Mutating a minibinder against a PadR family regulator

The target was a PadR family transcriptional regulator from Haloarculaceae.

Target sequence: MGFDKIDEFLRKKGAVEVIVEIGSGSATYQNINEAVLASSSTVSNRLNEAVQNELIEVTHRPTDYGTQKRYTLTDSGKRIYDWVLDIDLEKKIRELRRVQRDRDNKMDQLLDYVNRDTVLLKTYSGPERRLSDEELKRMSDHHHSGETAPDEMWEQRRHDNLHAALIRRDSDKDDS

Starting binder sequence: SPLSEAEKAALLYELMQEVYVQLLDVVRKGGSEDDYHAVFMSFYQAADKNGIEVSEEDLERVERLERIARAA

Every structure and binding outcome here came from prediction, and nothing was measured.

The first mutant changed the binder's His37 to Asp and Phe40 to Tyr, and it was computed to be unfavorable. In the parent sequence, both sat on helix 2. His37 lay against the target's Tyr29 and hydrogen-bonded to its Ser44 and Tyr71, while Phe40 covered the target's Ser40, Ser41 and Ser44. The mutant could not be placed reliably on the target, and the pair alone did not show which mutation was responsible.

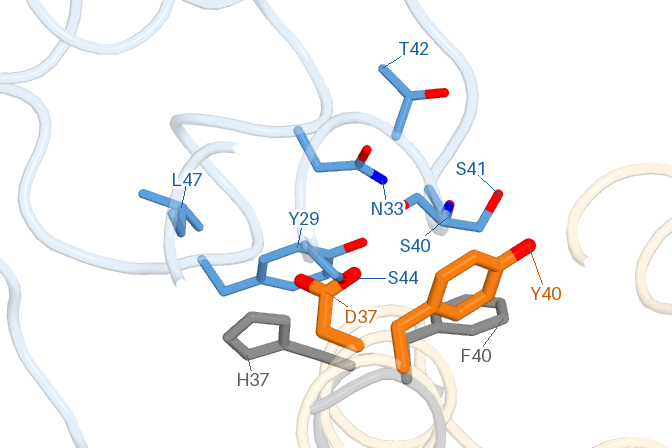
His37 to Asp and Phe40 to Tyr overlaid on the parent pose, with old side chains gray, new ones orange, and target Tyr29, Ser40, Ser41, Ser44 and their neighbors blue. Each close-up shows one of several predicted models, with close polar atoms joined by dashes; a bond that most other predictions lack is treated as absent in the text.

Changing the binder's His37 to Met was expected to reduce affinity, and no convincing complex emerged. Methionine can pack against a ring, but it is a poor hydrogen-bonding partner, so the histidine's bonds to the target's Ser44 and Tyr71 probably mattered.

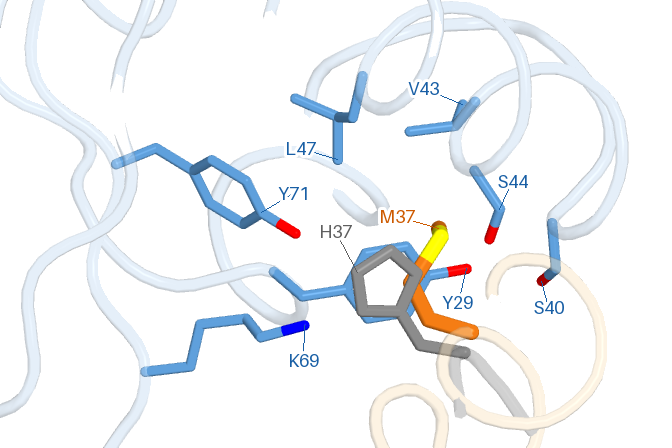
His37 to Met overlaid on the parent pose, near target Tyr29, Ser44 and Tyr71.

Binder His37 to Asp, now by itself, was also computed to be unfavorable, leaving the binding mode uncertain. Aspartate is polar, but it is short, charged and has no ring to lay against the target's Tyr29. The site seemed to prefer histidine's combination of packing and hydrogen bonding.

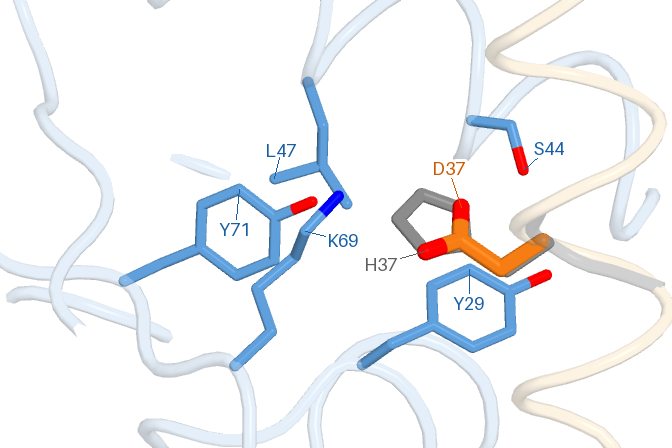
His37 to Asp overlaid on the parent pose, near target Tyr29, Ser44 and Tyr71.

The next mutant took the binder's Phe40 to Leu and was expected to reduce affinity. It gave no dependable pose from which to read new contacts. A broad, flat ring may simply have covered the target's small Ser40, Ser41 and Ser44 better than a branched side chain could.

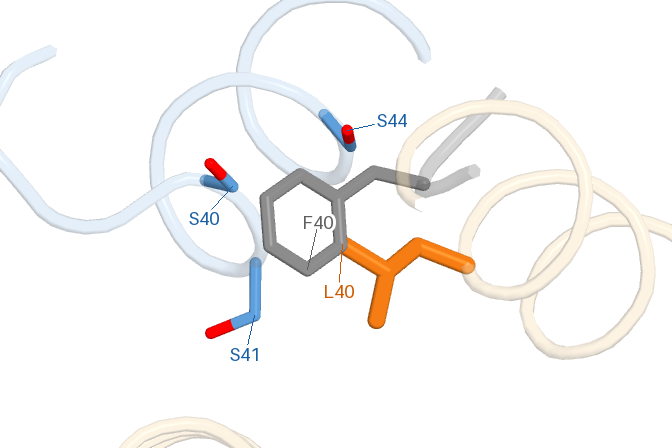
Phe40 to Leu beside target Ser40, Ser41 and Ser44.

Combining His37 to Asp with Arg64 to Glu in the binder was computed to be unfavorable. Arg64, on helix 3, had rested along target residues Arg129 to Leu131 and hydrogen-bonded to the Arg129 backbone. The mutant's placement was uncertain, and since Asp37 had already been unfavorable alone, the effect of Glu64 remained unknown.

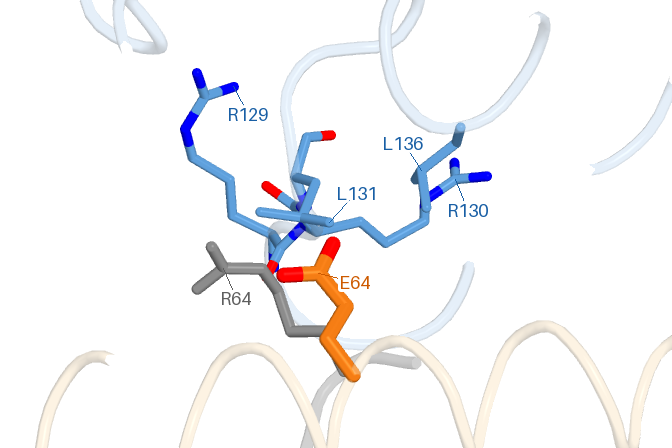
Arg64 to Glu overlaid on the parent pose, near target Arg129, Arg130, Leu131 and Leu136.

Another pair of binder mutations, Glu7 to Asp and Leu59 to Ile, was expected to reduce affinity and yielded no trustworthy complex. Glu7, on helix 1, had made no consistent contact, whereas Leu59, on helix 3, had nestled against the target's Ser41 and Thr42. Isoleucine branches closer to the backbone and might have fitted less well, but the mutations were not tested separately.

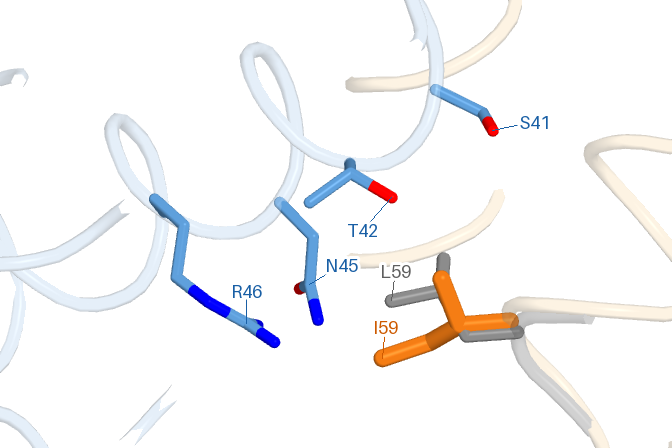
Leu59 to Ile overlaid on the parent pose, near target Ser41, Thr42, Asn45 and Arg46.

Tyr13 to Arg, on the binder's helix 1, was computed to be roughly neutral. The tyrosine had only grazed the target's Glu135, Arg138 and Met139, and the arginine found no lasting partner as the pose shifted. There was apparently little to lose in that arrangement, and the starting design remained the parent sequence.

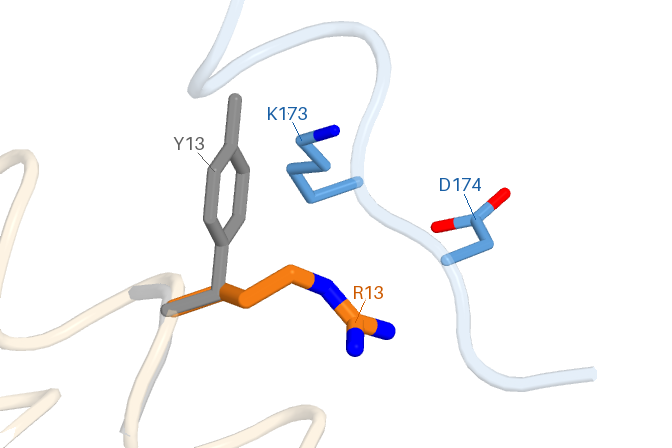
Tyr13 to Arg near target Lys173 and Asp174, with the parent overlaid on the new pose.

On helix 2, the binder's Asp48 to Asn was expected to enhance affinity, and this mutant became the parent sequence. The aspartate had hydrogen-bonded to the target's Asn48 and Gln52, which the asparagine only brushed, so the local contacts did not explain the gain. The benefit may have come from a shift in pose, which gave binder Glu56 a salt bridge to target Lys12 and brought binder Leu59 against target Asn45.

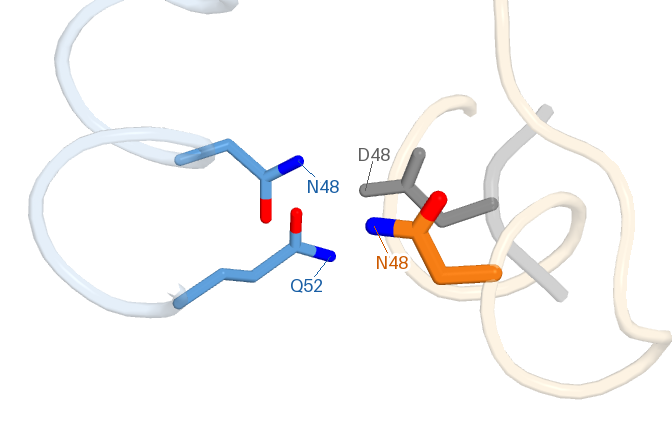
Binder Asp48 to Asn beside target Asn48 and Gln52.

Then came binder Tyr36 to Phe on helix 2 and Ile68 to Glu on helix 3, together computed to be strongly favorable. Position 36 made no persistent contact before or after, and position 68 gave up a glancing touch on the target's Pro150. The pose moved, and binder Leu59 left target Asn45. These contacts did not account for so large a gain, and neither mutation could be credited alone. Both were carried forward.

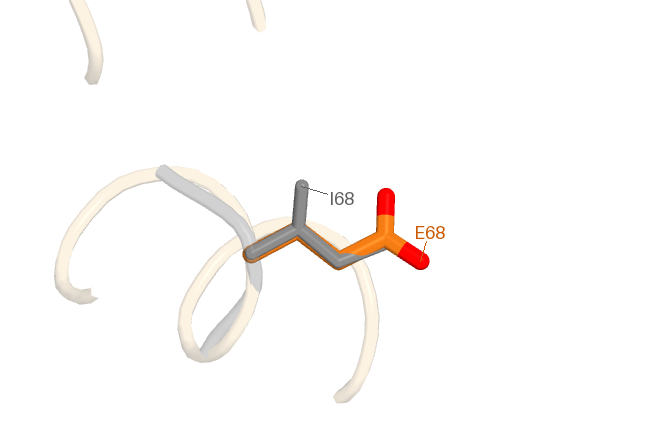
Ile68 to Glu, with the parent overlaid on the new pose and no target residue close enough to draw.

Gln22 to Arg and Lys29 to Arg, both on the binder's helix 1, were jointly expected to enhance affinity and entered the parent sequence. Neither position engaged the target steadily with its old or new side chain. The binder repositioned, but the reason for the improvement was unclear.

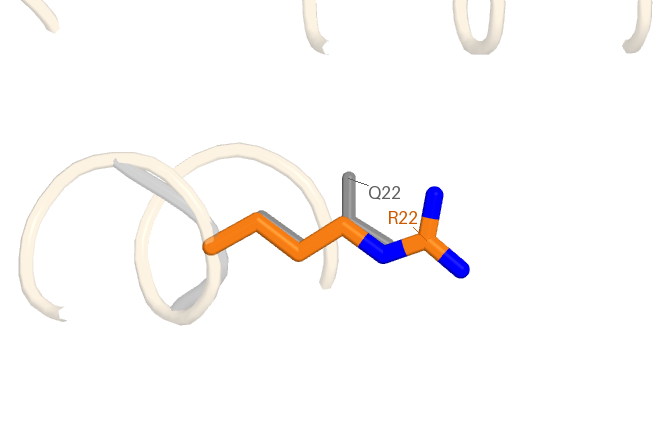
Gln22 to Arg, with the parent overlaid on the new pose and no target residue in range.

On the same helix, Val19 to Leu was computed to be favorable and was also kept. Again the pose changed without either side chain holding on to the target. Leucine generally suits a helix better than valine does, so the effect may have arisen within the binder's own fold.

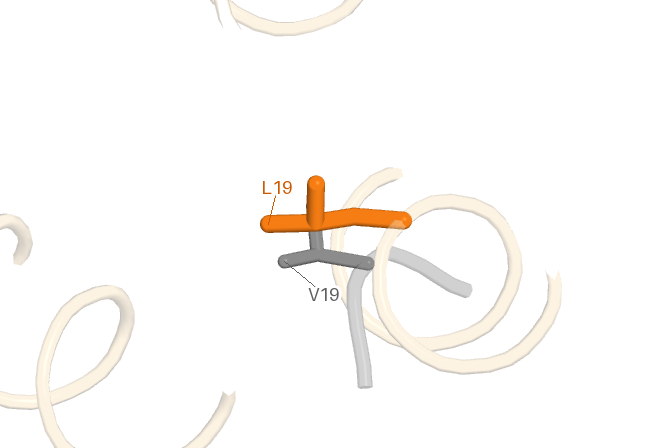
Val19 to Leu, with no target residue near enough to show.

A mutant carrying Glu56 to Thr and Leu65 to Tyr on the binder's helix 3 was expected to reduce affinity sharply, and was dropped. Glu56 had touched the target's Lys12 and formed a salt bridge with its Arg46, despite lying near the target's like-charged Glu49. The short, neutral threonine kept none of this. At position 65, packing against target Met153 gave way to a hydrogen bond with target Asp151, while binder Leu59 slid from target Thr42 to Asn45. The missing salt bridge was a plausible cause, although either mutation could have contributed.

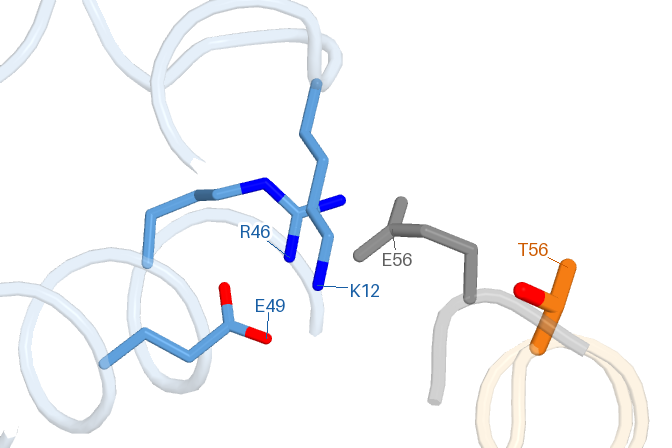
Glu56 to Thr beside target Lys12, Arg46 and Glu49.

Also on helix 3, Glu63 to Ser with Glu68 to Thr was computed to be strongly unfavorable. Binder Glu63 had hydrogen-bonded to the target's Ser39 and Thr42, whereas serine merely skimmed its Ser39 and Ser41, probably for lack of reach. Position 68 lost only faint contact with target Thr148 and Pro150. Among wider rearrangements, binder Glu33 lost a hydrogen bond to target Ser40, binder Glu53 approached the like-charged target Glu8, and Leu59 again traded target Thr42 for Asn45. Position 63 looked the likelier cause, though it was not isolated, and neither mutation was kept.

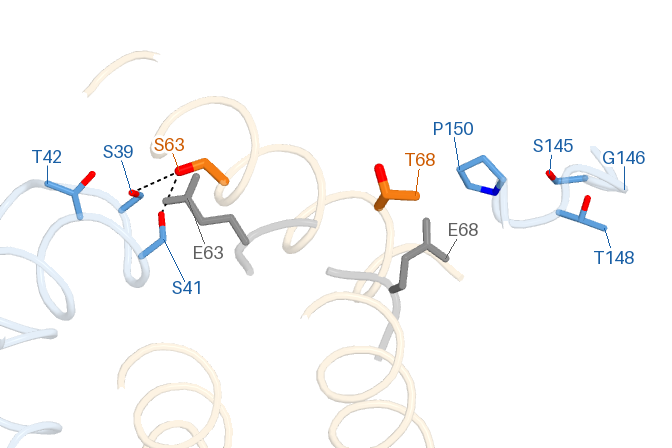
Glu63 to Ser and Glu68 to Thr, with target residues including Ser39, Ser41, Thr42, Thr148 and Pro150.

Back on helix 2, the binder's Tyr44 to Leu was expected to reduce affinity greatly. The tyrosine had hydrogen-bonded to the backbone of target Ser41 and lain across target Ser44, Asn45 and Asn48. Leucine retained only the asparagine contacts. The disturbance also spread: binder Glu33 and Glu63 lost their hydrogen bonds to target Ser40 and Ser39, respectively, and binder Leu59 moved from target Thr42 to Asn45.

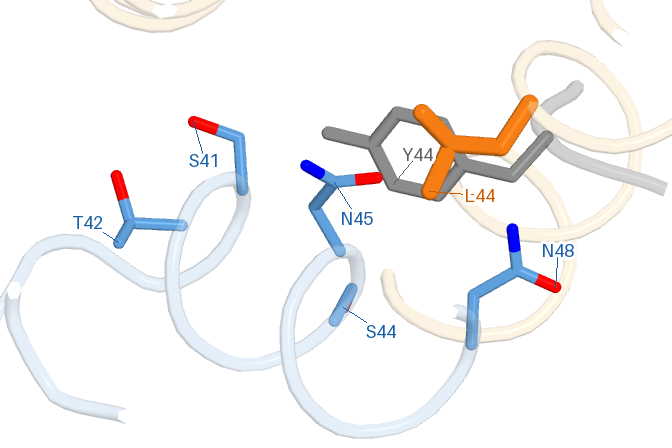
Tyr44 to Leu beside target Ser41, Thr42, Ser44, Asn45 and Asn48.

Changing the same Tyr44 to Phe was computed to be about neutral, so the parent sequence kept its tyrosine. In a shifted pose, phenylalanine lost the hydrogen bond to target Ser41 and the contact with target Asn48, yet still covered target Ser44 and Asn45. Set beside the leucine result, this suggested that the aromatic ring mattered more than the hydroxyl.

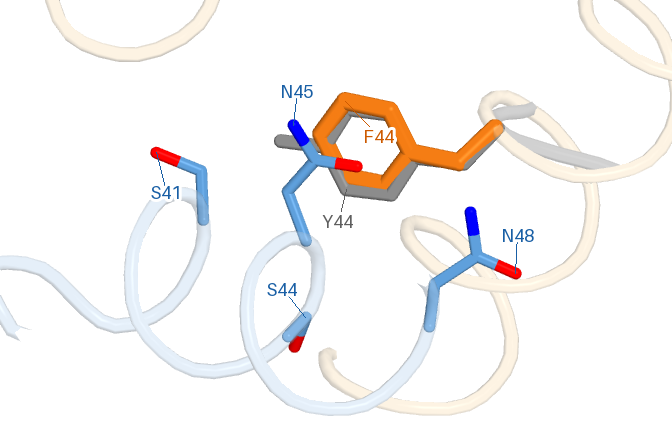
Tyr44 to Phe near target Ser41, Ser44, Asn45 and Asn48, with the parent overlaid on the new pose.

The best design overall thus carried Val19 to Leu, Gln22 to Arg, Lys29 to Arg, Tyr36 to Phe, Asp48 to Asn and Ile68 to Glu. Together these were expected to enhance affinity greatly over the start, with a confidently predicted interface.

Final binder sequence: SPLSEAEKAALLYELMQELYVRLLDVVRRGGSEDDFHAVFMSFYQAANKNGIEVSEEDLERVERLEREARAA

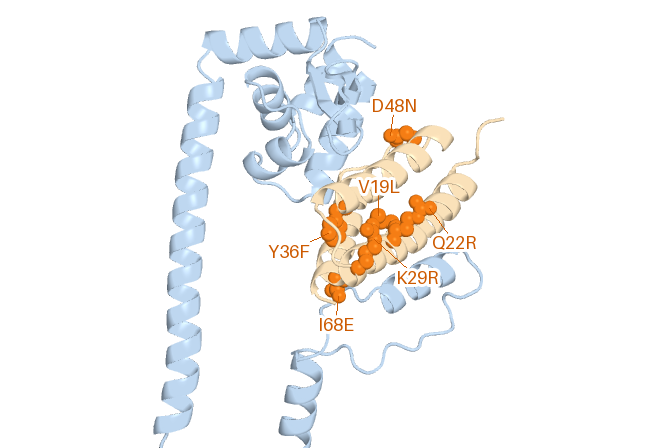
The whole final complex, with the target pale blue, the binder pale orange and side chains differing from the start as orange spheres.

Of the mutated residues, only binder Asn48 made steady contact in this model, now hydrogen-bonding to target Asn48 and Gln52. Unchanged residues had found new partners, with binder Tyr13 and Gln17 against target Trp154, and binder Met16 and Leu65 against target Met153.

So what did this target want from a binder? The predictions favored rings along the binder's helix 2, facing the target's serine-rich helix: a hydrogen-bonding histidine at 37, phenylalanine at 40, and tyrosine or phenylalanine at 44, followed by a neutral amide at 48. On the weaker evidence of paired mutations, they favored keeping helix 3's long, acidic Glu56 and Glu63 opposite target Arg46 and Ser39, and its Leu59 and Leu65 on target Thr42 and Met153. They disfavored aliphatic replacements for the rings, aspartate at 37 and, probably, shortening those glutamates. With that face preserved, most of the predicted gains came from positions with little or no direct contact with the target.